# Fitting a minibinder to a charged, loop-rich surface

A surface that mixes basic side chains, loops and exposed hydrophobic groups poses a chemical problem: a binder must cover the greasy parts while compensating polar groups for the water they lose. Here that surface belongs to a dinitrogenase iron-molybdenum cofactor biosynthesis domain-containing protein from Thermoprotei, and the binder is a helical protein of 84 residues.

Target sequence: MRVGIPCVKSGERFYISPHFGRAPYFALYEVSEEGVKLVKIEENPHGTKEHRGGEGRLIIDLLLKNGVEGVVVYGIGSGAFYRLRENGVKIFAVDKFMPVEEALELLRAGKLKEAEKPLEHD

Starting binder: NLKKALRLIKLVRRLLKVQKDKEIRDLQEEMLKYADKNIDEIKNNPGVQDRYIGQGESLYMMYKMKGMTKTKGYKKLKKILYIQ

A model of the two together, with the target as the first chain:
Amino acid sequence: MRVGIPCVKSGERFYISPHFGRAPYFALYEVSEEGVKLVKIEENPHGTKEHRGGEGRLIIDLLLKNGVEGVVVYGIGSGAFYRLRENGVKIFAVDKFMPVEEALELLRAGKLKEAEKPLEHD
Amino acid sequence: NLKKALRLIKLVRRLLKVQKDKEIRDLQEEMLKYADKNIDEIKNNPGVQDRYIGQGESLYMMYKMKGMTKTKGYKKLKKILYIQ
Repeated sequence: MRVGIPCVKSGERFYISPHFGRAPYFALYEVSEEGVKLVKIEENPHGTKEHRGGEGRLIIDLLLKNGVEGVVVYGIGSGAFYRLRENGVKIFAVDKFMPVEEALELLRAGKLKEAEKPLEHD
Repeated sequence: NLKKALRLIKLVRRLLKVQKDKEIRDLQEEMLKYADKNIDEIKNNPGVQDRYIGQGESLYMMYKMKGMTKTKGYKKLKKILYIQ
């Protein structure tokens, strides 16, 4: 399964970004029974089209262009959530800040639930 | 969001001087390196401001993950990001 995950870089390690639309990067992985494999890391294209922006349309287009079938998020707003759902992209949730590969191993182990509504955190 | 981004830059520059946790330092260094290279974009582009604020939110969460919620740095990050 091709998976996108919003992330931030800390040294040589990437962590899940707490907000889907404001993440500096999106990591693309292949997740299978054999493991998790990094495909590439893309910069968030948000900022090339401005104004009230943050709908995250450019992000959704980037993920779909790359054949993303699911995402792993901590938080996601309603605009991005419903755009992903209407395009058949599954949305999995983690409940805390963690390294990207930890989140993806939880997904591979079947330990993440699909989100049924947008995820807003304090 | 310009004001938040500029306040984050100033705060992170001070926080880096005293931070000993490698992962927090690495994120702070990444944020300052980006700001030094891209200050004009931060000043003039709301999307870039949003992404920079997102980096600040990640730094805030990293303080939480490390149990550093009683530090002045955590409290100042919270104030900038979530208290107007």

All structures and effects on binding described here are computed, not measured. Each mutant is built from and compared with the current lead, the best design up to that point. Residues belong to the binder unless labelled as the target's.

## M61->F and M65->Q

M61 rests against target P18, Y74 and F97, and M65 against target Y15 and F97. With both replaced, predicted binding is reduced.

F61 keeps its partners and also reaches target H121 and D122. Q65 hydrogen-bonds to the backbone of target F97 but leaves target Y15. Lost hydrophobic cover may outweigh the gains, though either substitution could be responsible.

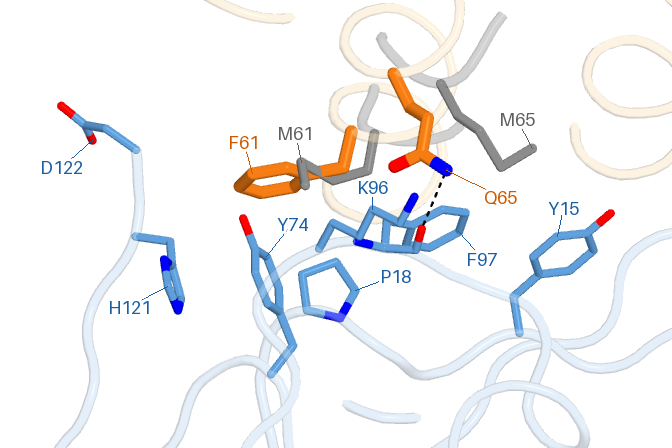
M61->F and M65->Q near target Y15, P18, Y74 and F97, with old side chains gray, new ones orange and target residues blue. In every panel, a dashed line is a polar contact in that particular model; the text follows the consensus of the predictions, so the two can differ.

## L32->N and Q55->Y

L32, in helix 2, has no lasting target contact, while Q55, in helix 3, lies against target V8 and P24. The pair is expected to help, and this mutant becomes the current lead.

N32 stays off the interface, Y55 meets the same two partners, and S58 gains a hydrogen bond to target S17. An aromatic ring plausibly suits valine and proline better than an amide does, although N32 may contribute.

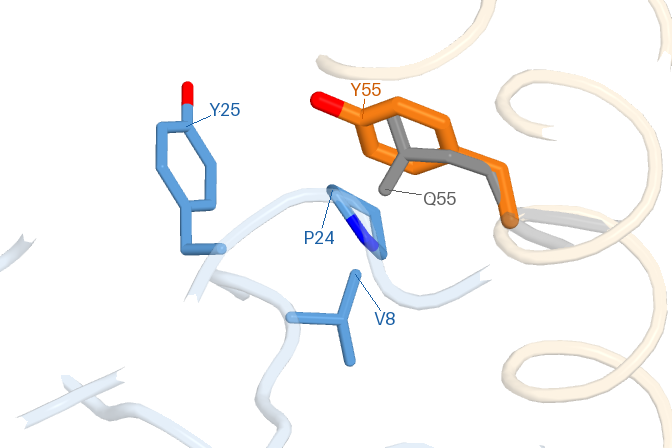
Q55->Y beside target V8, P24 and Y25.

## R51->N and E57->K

In helix 3, R51 touches target P24 and hydrogen-bonds to the backbone of target N44 and H46. E57 forms a salt bridge with target R22. Predicted binding is greatly reduced.

N51 retains only target P24. K57 hydrogen-bonds to target H19 but puts positive charge beside target R22. Repulsion and lost backbone bonds probably both matter.

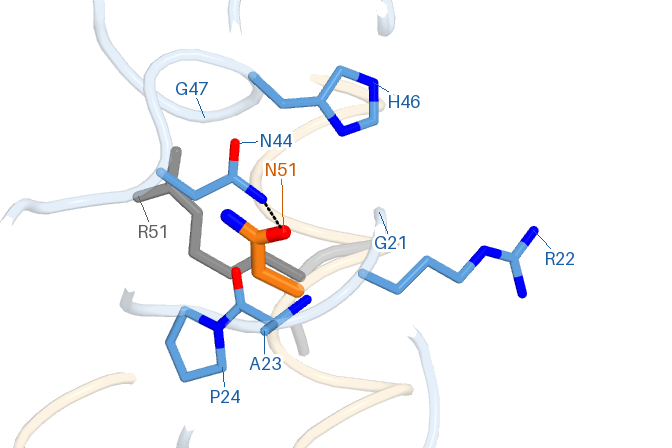
R51->N near target P24, N44 and H46.

## E23->L and E57->F

E23, in helix 2, pairs with target R13 and hydrogen-bonds to target Y15, while E57 pairs with target R22. These substitutions are expected to hurt badly.

L23 keeps its backbone bond to target S10 and leans on target Y15, and F57 meets target H19. Such packing seems a poor trade for the salt bridges.

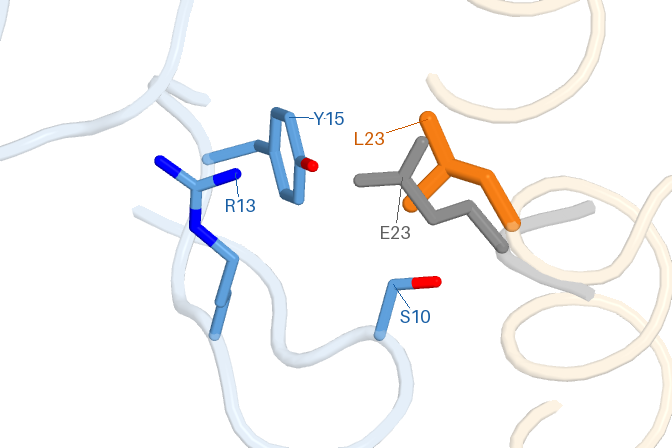
E23->L among target S10, R13 and Y15.

## V48->S and E57->N

V48, early in helix 3, has no persistent partner, and E57 has its salt bridge to target R22. Predicted binding is improved, so both substitutions carry forward.

S48 touches target G47, N57 hydrogen-bonds to target R22, and N45 gains a bond to the backbone of target T48. Serine may let this region settle against the target loop while asparagine preserves a polar link, but their effects are not separated.

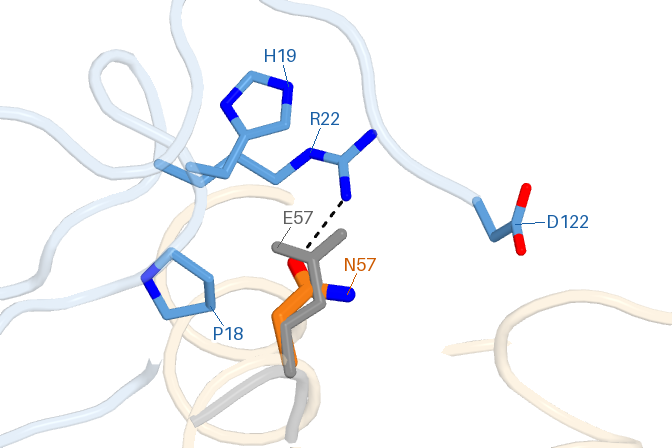
E57->N near target P18, H19 and R22.

## N57->E and M62->F

N57 hydrogen-bonds to target R22, and M62, further along helix 3, sits against target Y15 and F97. Predicted binding is essentially unchanged, and the current lead stays.

E57 restores the salt bridge and F62 adds target S10, while E30 loses its contact with target K9. A gain and a cost may be cancelling.

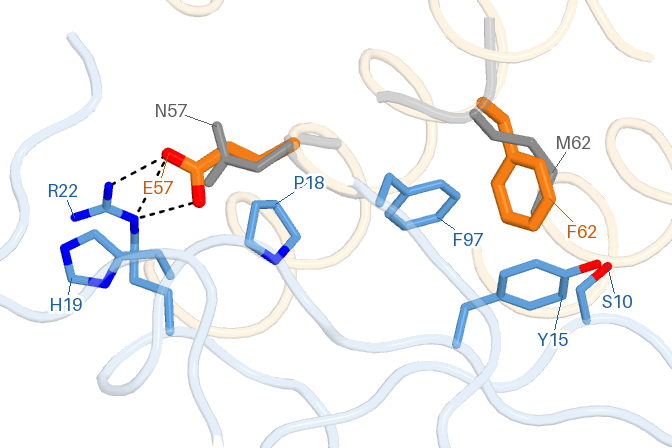
N57->E and M62->F with target S10, Y15, R22 and F97.

## E41->M and M62->V

E41, in helix 2, touches target K49 and forms a salt bridge with target R52. M62 covers target Y15 and F97. This mutant's predicted binding is sharply reduced.

No reliable bound arrangement emerges, so new contacts are unknown. Methionine cannot replace the charge, and valine is shorter and less comfortable in a helix; either could matter.

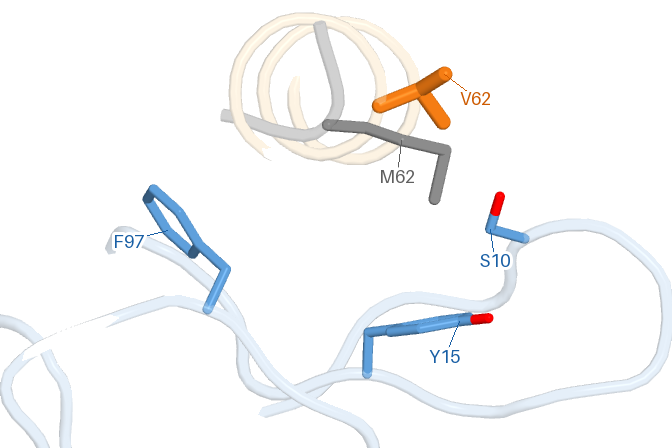
M62->V near target S10, Y15 and F97.

## E41->G and Y55->K

E41 engages target K49 and R52, while Y55 covers target V8 and P24. A large reduction in binding is predicted.

The binder again cannot be placed with confidence. Possible causes are glycine removing the acid and loosening the helix, and lysine bringing charge to a nonpolar patch.

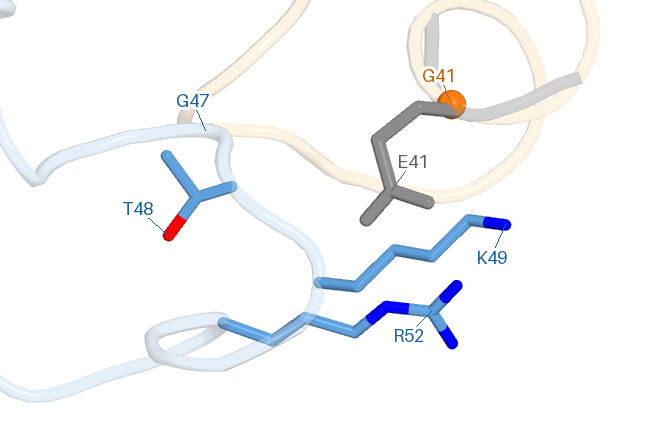
E41->G, overlaid on the earlier design's pose, near target K49 and R52.

## Y34->R and E41->K

Y34, in helix 2, lacks a steady partner, whereas E41 faces target K49 and R52. Together the substitutions are expected to hurt severely.

The modelled complex is too uncertain to read, though K41 would plausibly repel those basic residues. All three mutants lacking E41 fare badly, which suggests the acid matters, but each carries a second substitution.

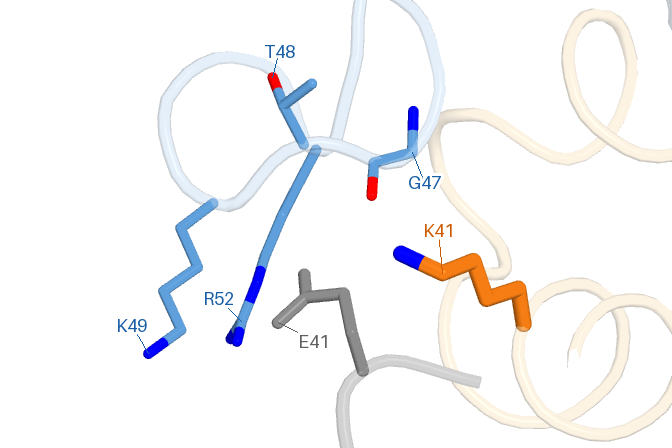
E41->K, superimposed on the earlier design's pose, beside target K49 and R52.

## R51->Q and G54->R

In the current lead, R51 pairs with target E43 and bonds to the backbone of target N44. G54 only grazes target S17 and R22. Predicted binding is much reduced.

Q51 bonds to the backbone of target P24, and R54 reaches target R22, A23, P24, N44 and H46. The binder shifts, and E23 loses its links to target R13 and Y15. Arginine may need more room than the glycine site offers, so that local gains cost distant contacts.

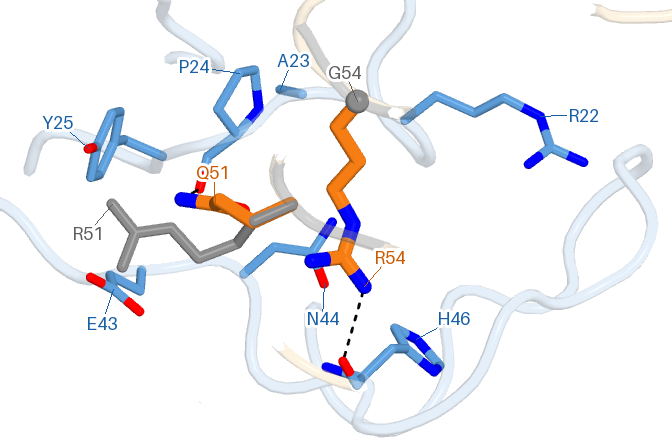
R51->Q and G54->R near target R22, P24, E43 and N44, with the old binder overlaid on the new pose.

## Y34->Q and N45->E

Y34 makes no regular contact. N45, in the loop between helices 2 and 3, touches target G47 and R52 and bonds to the backbone of target T48. The result is strongly reduced predicted binding.

Q34 merely brushes target Y25, and E45 hardly reaches target G47, which S48 no longer touches. Glutamate may fit this loop poorly despite the positive charge nearby.

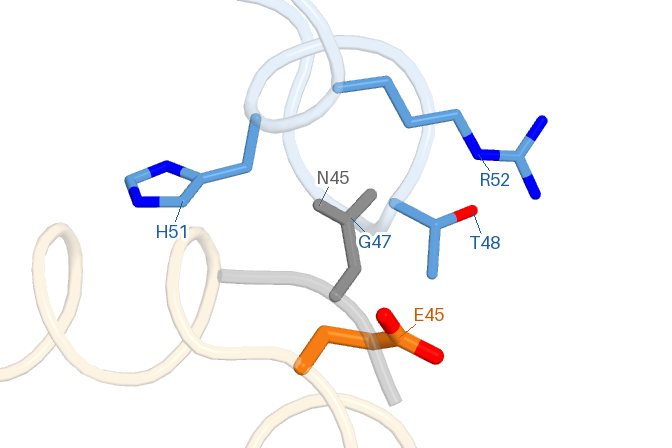
N45->E beside target G47, T48 and R52.

## D26->T and M61->R

D26, in helix 2, lies against target S10 and G11, and M61 against target P18, Y74 and F97. Replacing both is expected to hurt greatly.

There is no dependable pose to inspect. Arginine's charge may be unwelcome among those rings, and branched threonine may strain the helix.

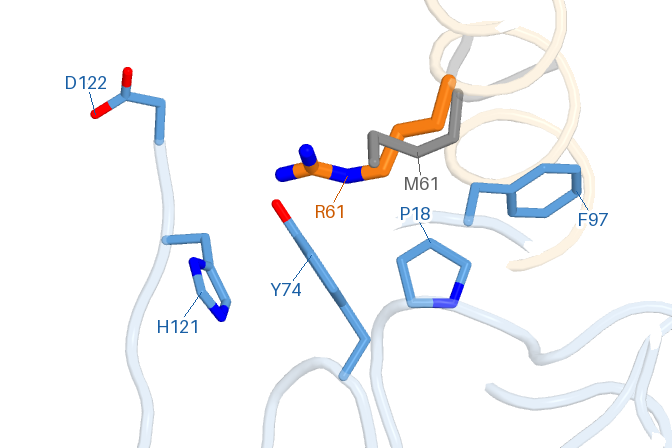
M61->R, placed on the earlier design's pose, near target P18, Y74 and F97.

## N1->S and N57->E

N1, at the amino terminus, has no stable target contact, and N57 hydrogen-bonds to target R22. Predicted binding is improved, making this the current lead.

S1 also lacks a partner, while E57 regains the salt bridge, the likelier source of the gain. If so, the earlier mutant with N57 probably owes its advantage to S48.

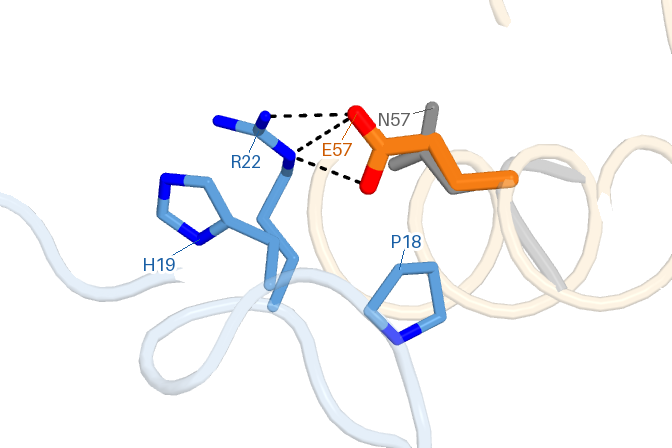
N57->E with target P18, H19 and R22.

## S48->V and M62->F

S48 touches target G47, and M62 contacts target Y15 and F97. Here predicted binding is reduced.

V48 still meets target G47 and F62 adds target S10, but N45 loses its bond to target T48 and E41 its packing against target K49. This fits the idea that serine helps seat the neighbouring loop, though F62 may share the blame.

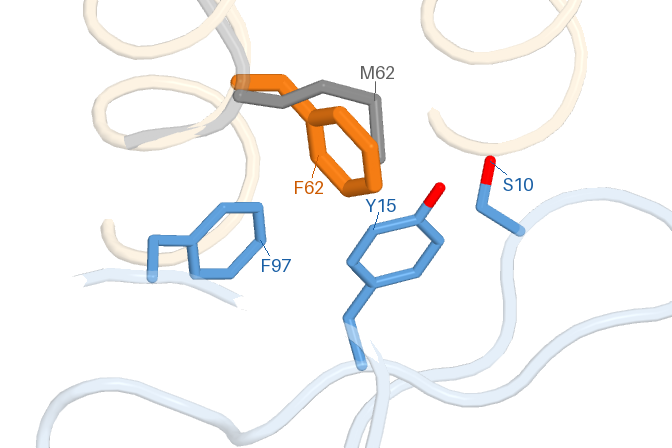
M62->F beside target S10, Y15 and F97.

## L27->E and N45->W

L27, in helix 2, skims target V8, K9 and S10, while N45 contacts target G47, T48 and R52. The combination is expected to hurt substantially.

The binder's placement is uncertain, so contacts cannot explain the result. Tryptophan may simply be too bulky for asparagine's niche.

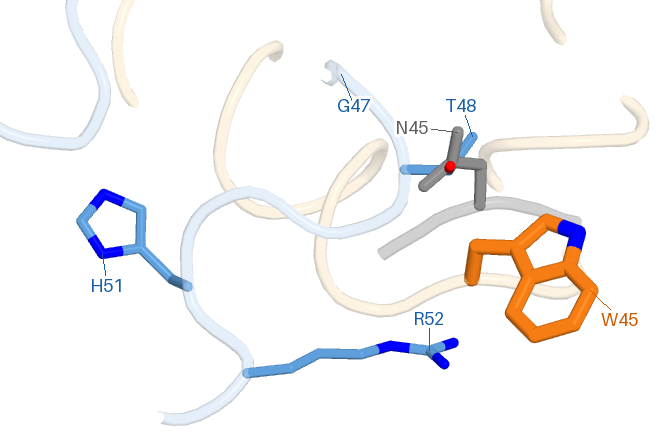
N45->W, overlaid on the earlier design's pose, near target G47, T48 and R52.

## M62->F and Y63->F

M62 rests on target Y15 and F97, and its neighbour Y63 has no consistent partner. Predicted binding is reduced, and neither substitution is kept.

F63 stays off the interface. As in every mutant with F62, the ring reaches target S10 while E30 loses target K9. Flexible methionine probably fits better, although F62 is never tested alone.

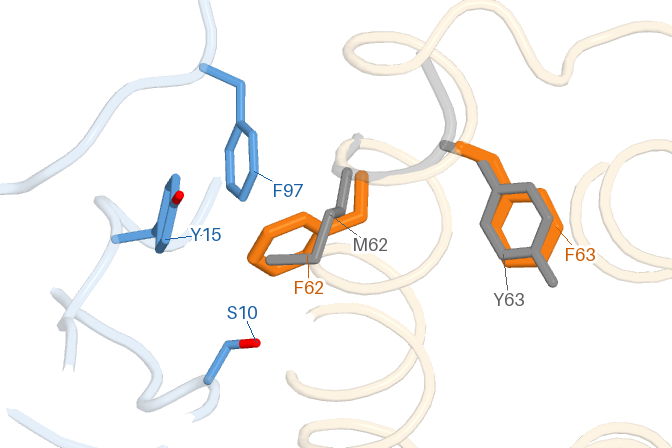
M62->F and Y63->F with target S10, Y15 and F97.

## What this target wants from a binder

The best design carries N1->S, L32->N, V48->S and Q55->Y, with E57 restored. Its predicted binding is greatly improved over the start, and its interface is modelled with confidence.

Final binder: SLKKALRLIKLVRRLLKVQKDKEIRDLQEEMNKYADKNIDEIKNNPGSQDRYIGYGESLYMMYKMKGMTKTKGYKKLKKILYIQ

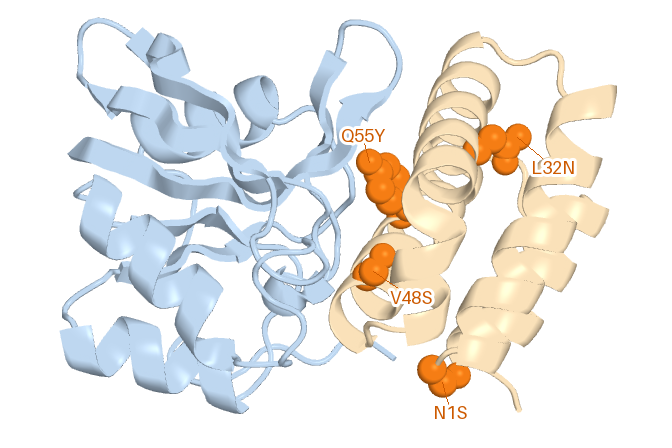
The final complex, with the target pale blue, the binder pale orange and side chains that differ from the start as orange spheres.

The predictions favor acids facing the target's arginines: E23 for target R13, E41 for target R52 and E57 for target R22, where asparagine also appears tolerable. Along helix 3 they favor aromatic Y55 over target V8 and P24, and flexible M61, M62 and M65 across target Y15, P18, Y74 and F97. Compact, polar N45 and S48 appear to suit the target loop around G47, while R51 supplies a partner for target E43 and the nearby backbone.

Because the substitutions come in pairs, individual preferences remain inferences. With that caution, the predictions argue against positive charge at binder positions 41 and 57, charge on the hydrophobic patches, and larger side chains at binder positions 45, 54 and 62, even when they add contacts.